The binder covers a largely hydrophobic surface of the DNA-binding response regulator mtrA from Alcaligenaceae, where helices and a proline-containing loop lie side by side, with charged residues around the rim.

Target sequence: MPNLPHFEISPLFAMSSPDSPYITTKVAAEMIGVSVRTIQLWVEAGVLQAWKTEGGHRRVIRASVEEMLRKRAEAGGQALPNTEGGPMRVVVVEDDVHLQTMYELALTSLPFPLEMKMAGDGFTGLVRIGEFRPHVIIADLNLPGLDGFRMIRALREAPESQTAELYVISALTQADIDDRGGLPPDVTVLAKPVPMSKLEALMTRAHDRLRGHGTASFPPR

Starting minibinder, 66 residues: SLLRQIKIATEILIKLLAALPKGKKSPETILYNAAFLTIYIIDLIEDYIDVKNGGKGPETRRRRAQ

A model of the two together, with the target as the first chain:
């Protein structure tokens, strides 16, 4: 671990300088396009280098953030294609906090820019989807409060959310789903447990489709 | 750092399984979620082995999934 006393005198310096070798978790989150919680998780996992001040604030080493961004670019997932100047937006509706952590680790390590929001129930899911306007929604059917079937039907009735790609990950069999009234035909259903490579492939294809929409004004290829 | 990610994922799997006696969610739901997390852990381990063998870990796995 770095020597913490050397950094106690510069919390203002680290927060006030965009060129500082030490940045806050908030600044790191903005640079990478993830939540502050994801930054904290990555520091705990050793993905990012950081240290903790006497006051409990984390200071992330800027170079470790820049190295992650460089590696992301090298993997062929150049982060810059914006669908209007931003990363691919994903909402995950999952009430299990352990799976929420799994989604955060797995999806934010993809080699293209991605911003993710979590919702722990169907009602919060609808609110966050309306606010965040995601390109992709990943949802469990077994949710507290508003059940997942009702949430998905509400999403497909709302014009502003009809363009989002919707993936349902469920332990229910198709027969169980049919018994509950089924799901709209444009919803992709994946049986839980889903291999992470399959989920990553779906996110990559969604990202590629998003880029195709952004280049439609003339077909130079 | 793949090892640290494996440790974190394993720790949250243990916490998830510890919820079984509480009865808040059905045991079936908890076990399906545990299986999902277990498959993720296996993917991390395969990435780690690939890196130890000179590969690029997650990138190798993603290329095969195409």
């Amino acid at each position: 671990m770095p020597n913490l006393p050397h950094f106690e005198i510069s919390p203002l310096f680290a927060m006030s300088s965009p060129d500082s070798p030490y940045i806050t978790t908030k600044v790191a989150a903005e640079m990478i396009g993830v939540s502050v919680r994801t930054i904290q998780l990555w520091v705990e996992a050793g993905v990012l280098q950081a240290w903790k001040t006497e006051g409990g604030h984390r200071r992330v080493i800027r170079a470790s953030v820049e190295e992650m961004l460089r590696k992301r670019a090298e993997a062929g997932g150049q982060a810059l294609p914006n669908t209007e100047g931003g990363p691919m937006r994903v909402v995950v509706v999952e009430d299990d906090v352990h799976l929420q952590t799994m989604y955060e680790l797995a999806l934010t390590s993809l080699p293209f820019p991605l911003e993710m929001k979590m919702a722990g129930d169907g009602f919060t899911g609808l609110v966050r989807i309306g606010e965040f306007r995601p390109h992709v929604i990943i949802a469990d059917l077994n949710l507290p409060g508003l059940d997942g079937f009702r949430m998905i039907r509400a999403l497909r009735e709302a014009p502003e959310s009809q363009t989002a790609e919707l993936y349902v990950i469920s332990a229910l069999t198709q027969a169980d789903i049919d018994d509950r009234g089924g799901l709209p035909p444009d919803v992709t259903v994946l049986a839980k447990p889903v291999p992470m490579s399959k989920l990553e492939a779906l996110m990559t294809r969604a990202h590629d489709r998003l880029r195709g929409h952004g280049t439609a004004s003339f077909p130079p290829r | 750092s793949l090892l640290r990610q494996i440790k974190i994922a394993t720790e949250i799997l243990i916490k998830l399984l510890a919820a079984l006696p509480k009865g808040k969610k059905s045991p079936e739901t908890i076990l399906y979620n545990a299986a999902f997390l277990t498959i993720y852990i296996i993917d991390l381990i395969e990435d780690y082995i690939d890196v130890k063998n000179g590969g690029k870990g997650p990138e190798t796995r993603r290329r095969r999934a195409q």

The binder's helix 2 lies across target L99, M102 and the stretch from K192 to M196, with helices 1 and 3 reaching the edges. Every structure and outcome here is computed, with no assay behind it. Mutations are always in the binder, and the starting design is the first running best.

Y40W replaces a helix 2 tyrosine that rests against target M102, L105, A106 and M196. Following this mutation, the complex is predicted to be less stable. The mutant has no reliable modelled placement, so a poorer fit of the larger ring is only an inference. Y40 stays.

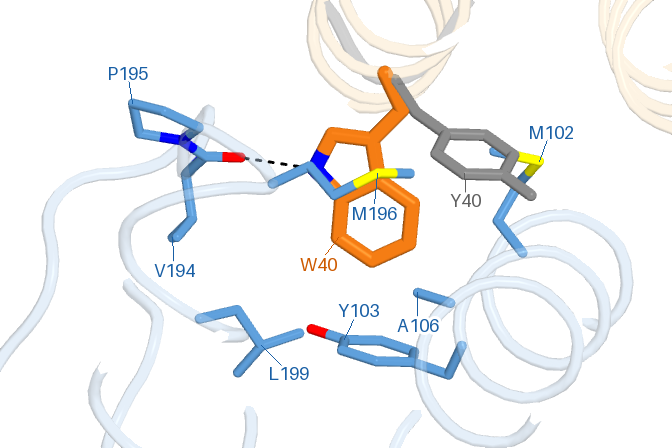
Y40W beside target M102, A106 and M196, with the old side chain gray, the new one orange and target residues blue. In every panel, a dashed line is a polar contact in that particular model; the text follows the consensus of the predictions, so the two can differ.

R62H changes a helix 3 arginine lying against target L110 and P111. Predicted target engagement is greatly reduced relative to the running best. No dependable binding geometry emerges. Histidine may lack the reach or positive charge that this edge of the site favors.

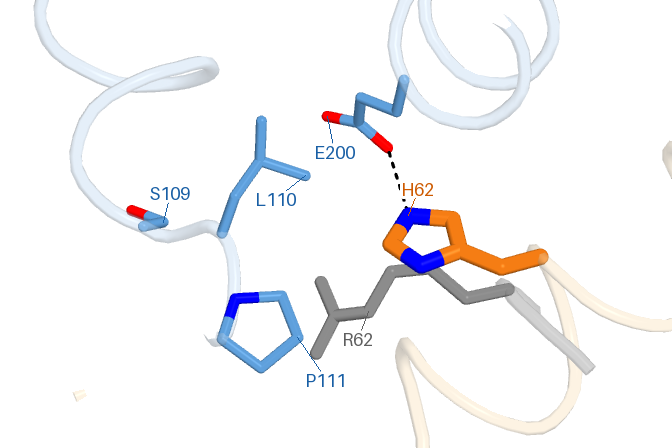
R62H with target S109, L110, P111 and E200.

The next mutant combines T29I, at a helix 2 residue that grazes target N142, with R62D, again at the arginine beside target L110 and P111. Swapped into the running best, the pair severely impairs predicted binding. The complex cannot be modelled with confidence. Aspartate could be repelled by nearby target E200, though its effect cannot be separated from that of T29I.

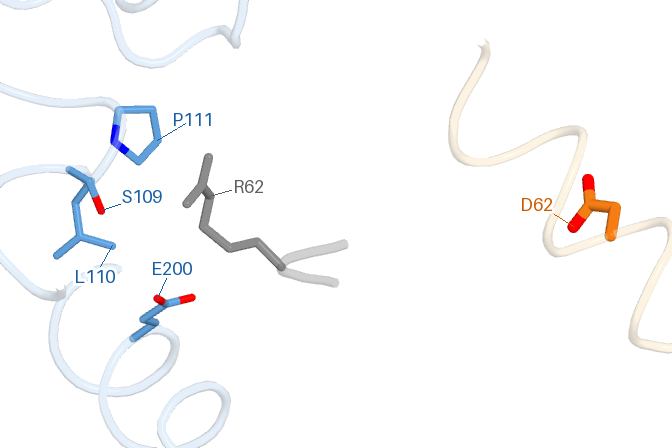
R62D laid onto the earlier design's pose, near target L110, P111 and E200.

Q5F and I8D both alter helix 1, where Q5 brushes target A45 and V47, and I8 sits against target E44 and A45. This mutant is expected to bind far less strongly than the running best. Its placement is uncertain. An acid near target E44 could be unfavorable, as could a bulky ring at position 5.

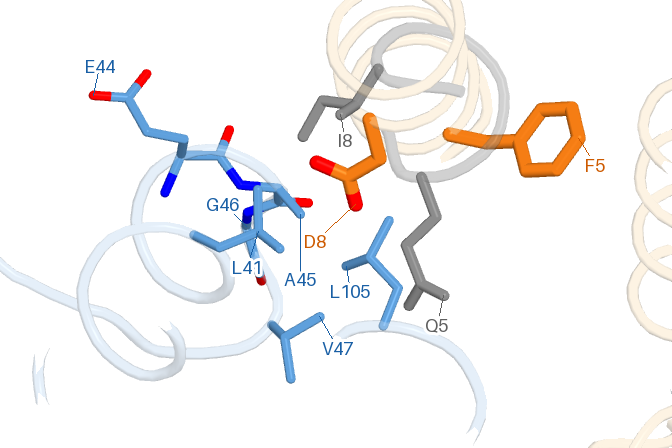
Q5F and I8D laid onto the earlier design's pose, near target E44, A45 and V47.

F36M changes the middle of helix 2, where phenylalanine nestles among target L99, M102, Y103, I169, K192, P193, V194 and M196. Following the mutation, the modelled complex is much more stable. Methionine keeps target L99, M102 and K192 through V194. Binder Y32 gains target P193, while binder D43 loses its hydrogen bond to the target M196 backbone and binder R62 leaves target P111. A flexible hydrophobic chain may suit this pocket better than a rigid ring, even though it touches less of it. F36M is carried forward.

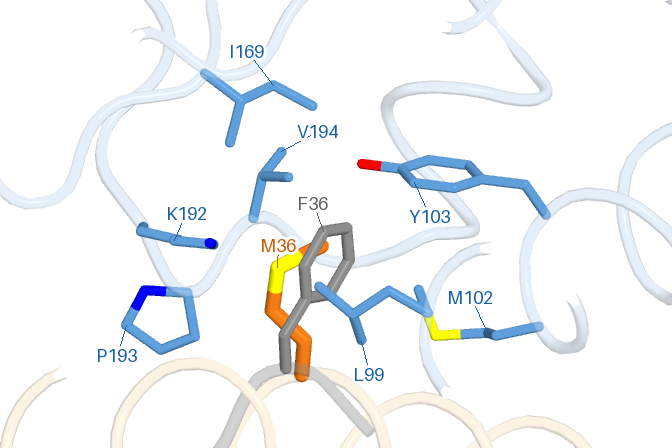
F36M among target L99, M102, Y103, I169 and K192 through V194.

I12A trims a helix 1 isoleucine that contacts target H98 and T101. Computed engagement improves on the running best. A12 still touches H98 and hydrogen-bonds to it through the backbone. Binder K15 and L37 also reach that histidine, while binder M36 loses target V194. The smaller side chain probably lets the helix settle closer. I12A joins F36M in the running best.

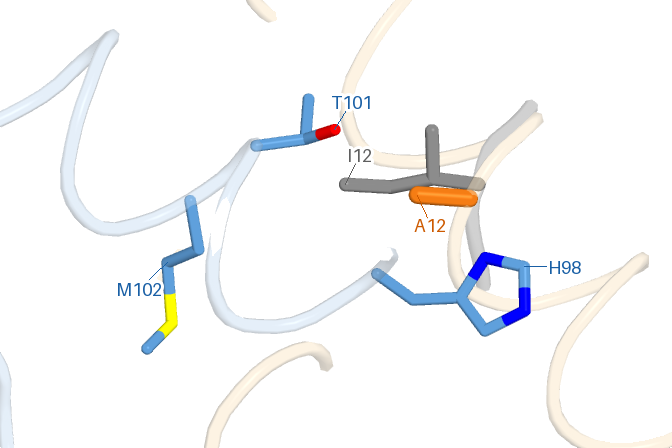
I12A beside target H98, T101 and M102.

K25H replaces a loop lysine that forms a salt bridge with target D95. Introduced into the running best, it sharply impairs predicted binding. No trustworthy pose results. Histidine is shorter and mostly neutral, so it is probably a poor partner for this acidic patch.

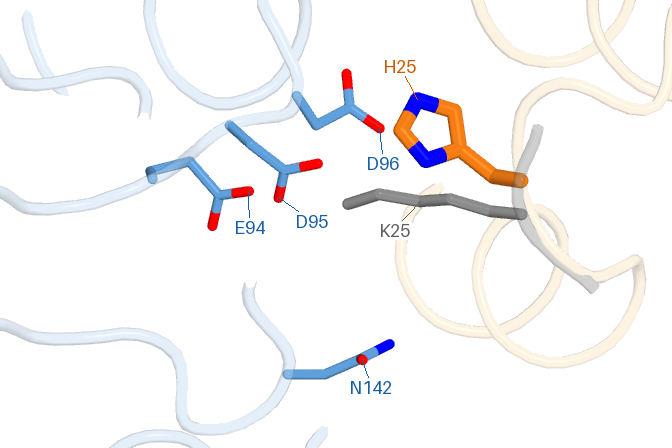
K25H laid onto the earlier design's pose, near target E94, D95 and D96.

I8L and N33L come together. Binder I8 now rests on target L105, while N33 in helix 2 hydrogen-bonds to target D96 and K192 and touches L99. The mutant is predicted to bind much less strongly than the running best. Its geometry is unresolved. Leucine cannot make asparagine's side-chain hydrogen bonds, a plausible cause, although I8L may contribute.

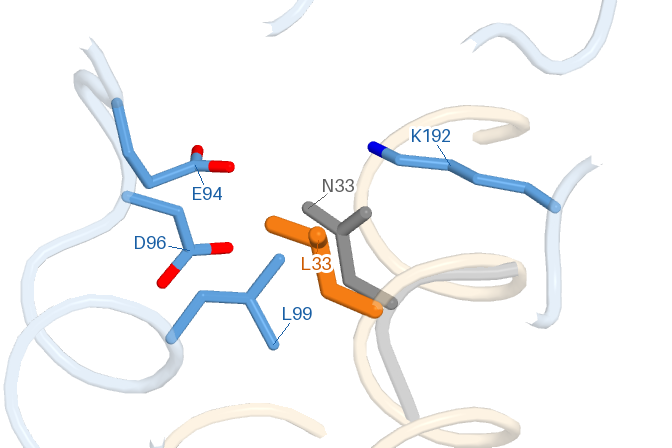
N33L laid onto the earlier design's pose, near target D96, L99 and K192.

A35K lengthens a small helix 2 residue that sits against target P193. With this mutation, the computed complex is far less stable. K35 still touches P193, and binder M36 regains target V194, so the contacts do not explain the drop. One possibility is the cost of placing a positive charge beside a nonpolar surface, near target K192.

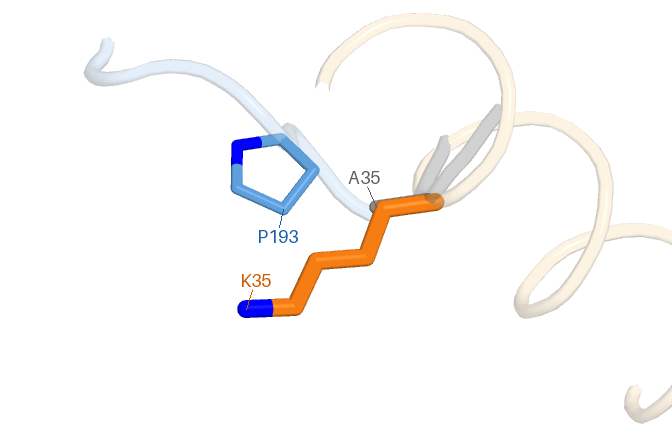
A35K beside target P193.

L16Q is paired with Y40W. Binder L16 leans on target H98, while Y40 contacts target M102, L105, A106 and M196 and now hydrogen-bonds to the A106 backbone. Predicted engagement falls far below that of the running best. Q16 hydrogen-bonds to target D96. W40 leaves target L105, reaches Y103, P195 and L199, and bonds to the V194 backbone instead. Despite added packing elsewhere, binder K25 loses its salt bridge to target D95, binder N33 its bond to target D96, and binder Y32 its contact with target P193. The binder seems to shift at the expense of its polar anchors, and either mutation could contribute.

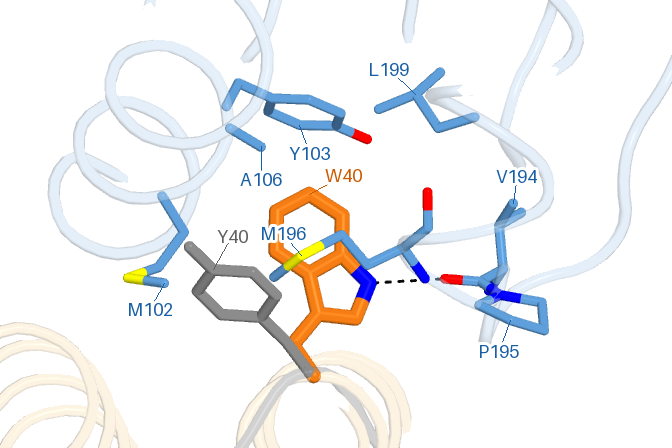
Y40W with the old binder laid onto the new pose, near target M102, Y103, V194 and L199.

L37A shortens a helix 2 leucine touching target H98, L99 and M102. Placed in the running best, it impairs modelled binding. A37 retains only M102. Helix 1 contacts rearrange, binder N33 loses its bond to target D96, and binder M36 comes away from target M102. Leucine's bulk likely helps keep its neighbors seated.

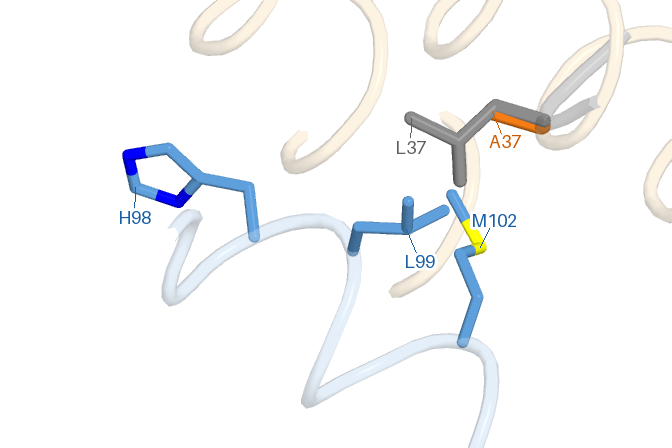
L37A with target H98, L99 and M102.

Y40E puts an acid in place of the ring lying on target M102, L105, A106 and M196. This mutant is expected to bind far more weakly than the running best. No convincing complex is obtained. Glutamate presumably gives up aromatic packing and brings a charge onto a hydrophobic patch.

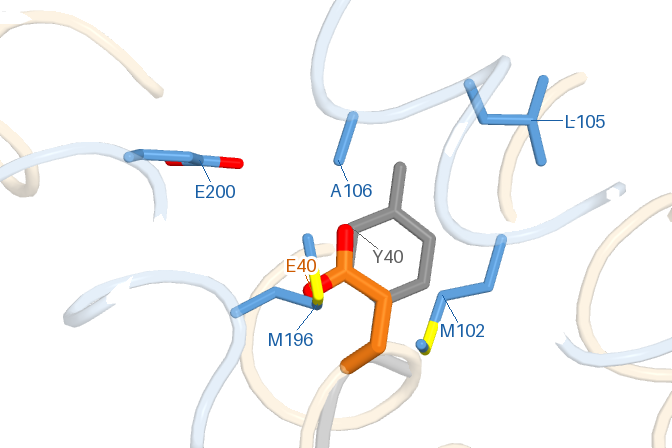
Y40E laid onto the earlier design's pose, near target M102, L105, A106 and M196.

R61P replaces a helix 3 arginine that touches target S197 and forms a salt bridge with target E200. Following the mutation, the predicted complex is less stable. P61 makes no consistent contact with the target. The lost charge pair may be responsible, and proline may also distort the helix.

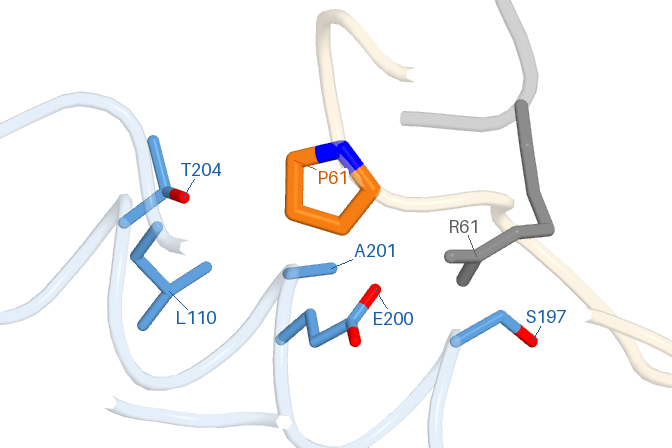
R61P with the old binder laid onto the new pose, near target S197 and E200.

Y32I and D43M both alter helix 2. Y32 lies against target A171, K192 and P193, while D43 only skims target S197. Computed engagement is improved relative to the running best. I32 keeps K192 and P193, M43 settles against target M196 and S197, and binder M36 recovers target Y103 and V194. Trading an acid for a hydrophobic chain beside M196 plausibly helps, but neither mutation is tested alone. Both are carried forward.

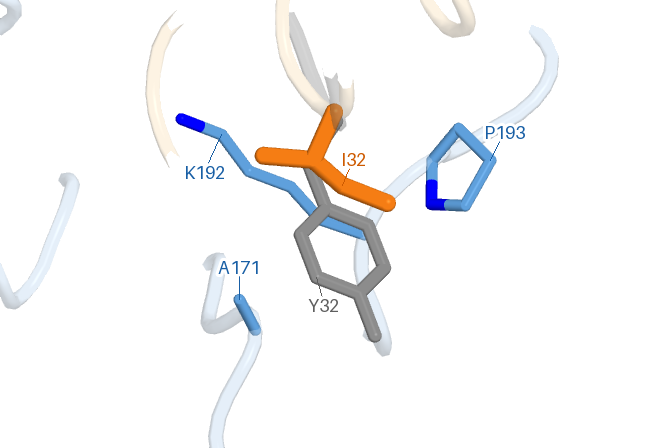
Y32I beside target A171, K192 and P193.

I32D replaces the new isoleucine that rests on target K192 and P193. Swapped into the running best, it leaves predicted binding about the same. D32 makes only glancing contact with target A171 and K192. Binder K25 gains a salt bridge to target D96 and the binder A12 backbone bonds to target H98, while binder M36 loses target Y103. These changes may offset one another, or packing here may matter little. I32 stays.

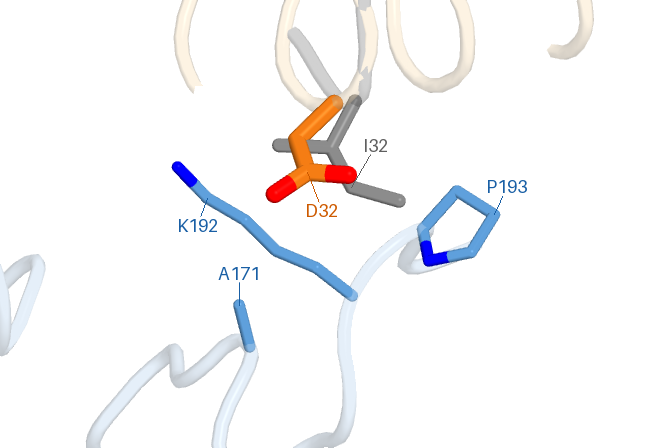
I32D beside target A171, K192 and P193.

Q5F, this time alone, changes a glutamine that now lightly touches target L105 and S109. The mutant is predicted to bind much less strongly than the running best. It cannot be placed reliably, and glutamine's faint contacts do not explain so large a loss.

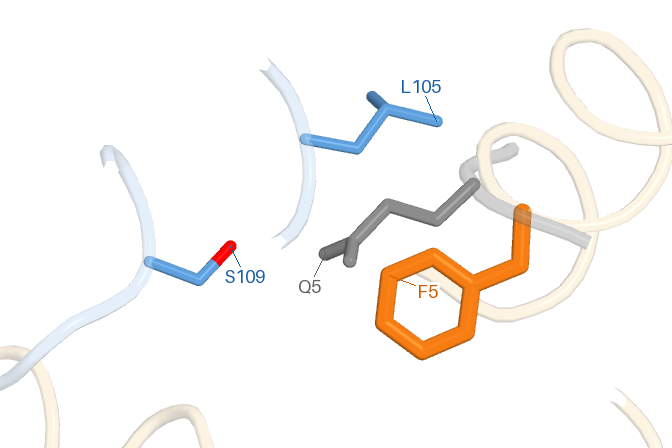
Q5F laid onto the earlier design's pose, near target L105 and S109.

The best design overall carries I12A, Y32I, F36M and D43M. Its predicted binding ranks far above that of the start, and its interface is modelled with confidence.

Final sequence: SLLRQIKIATEALIKLLAALPKGKKSPETILINAAMLTIYIIMLIEDYIDVKNGGKGPETRRRRAQ

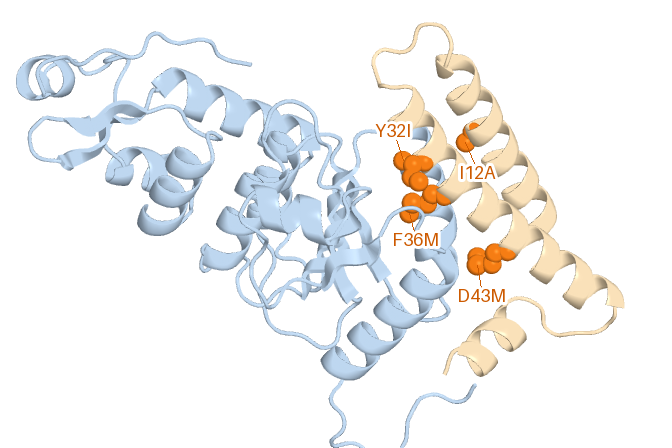
The whole final complex, with the target pale blue, the binder pale orange and the side chains changed by I12A, Y32I, F36M and D43M as orange spheres.

The predictions favor a binder whose helix 2 presents hydrophobic side chains of well-matched size. Methionine is preferred to phenylalanine at 36, between target L99, M102 and the P193 loop. Leucine is preferred to alanine at 37, tyrosine to tryptophan or glutamate at 40, and alanine to lysine at 35. Methionine at 43 with isoleucine at 32 is favored as a pair, although 32 also accepts aspartate. On helix 1, a small residue at 12 suits the approach to target H98.

Around that core, the predictions favor keeping the polar partners: binder K25 for target D95, binder R61 and R62 for the region around target E200, and probably binder N33 for target D96 and K192, though N33 is changed only in a double mutant. They disfavor removing those basic side chains, adding charge at 35 or 40, and placing phenylalanine at 5. Extra packing is no guarantee of better predicted binding, especially when the rim's salt bridges and hydrogen bonds are lost along the way.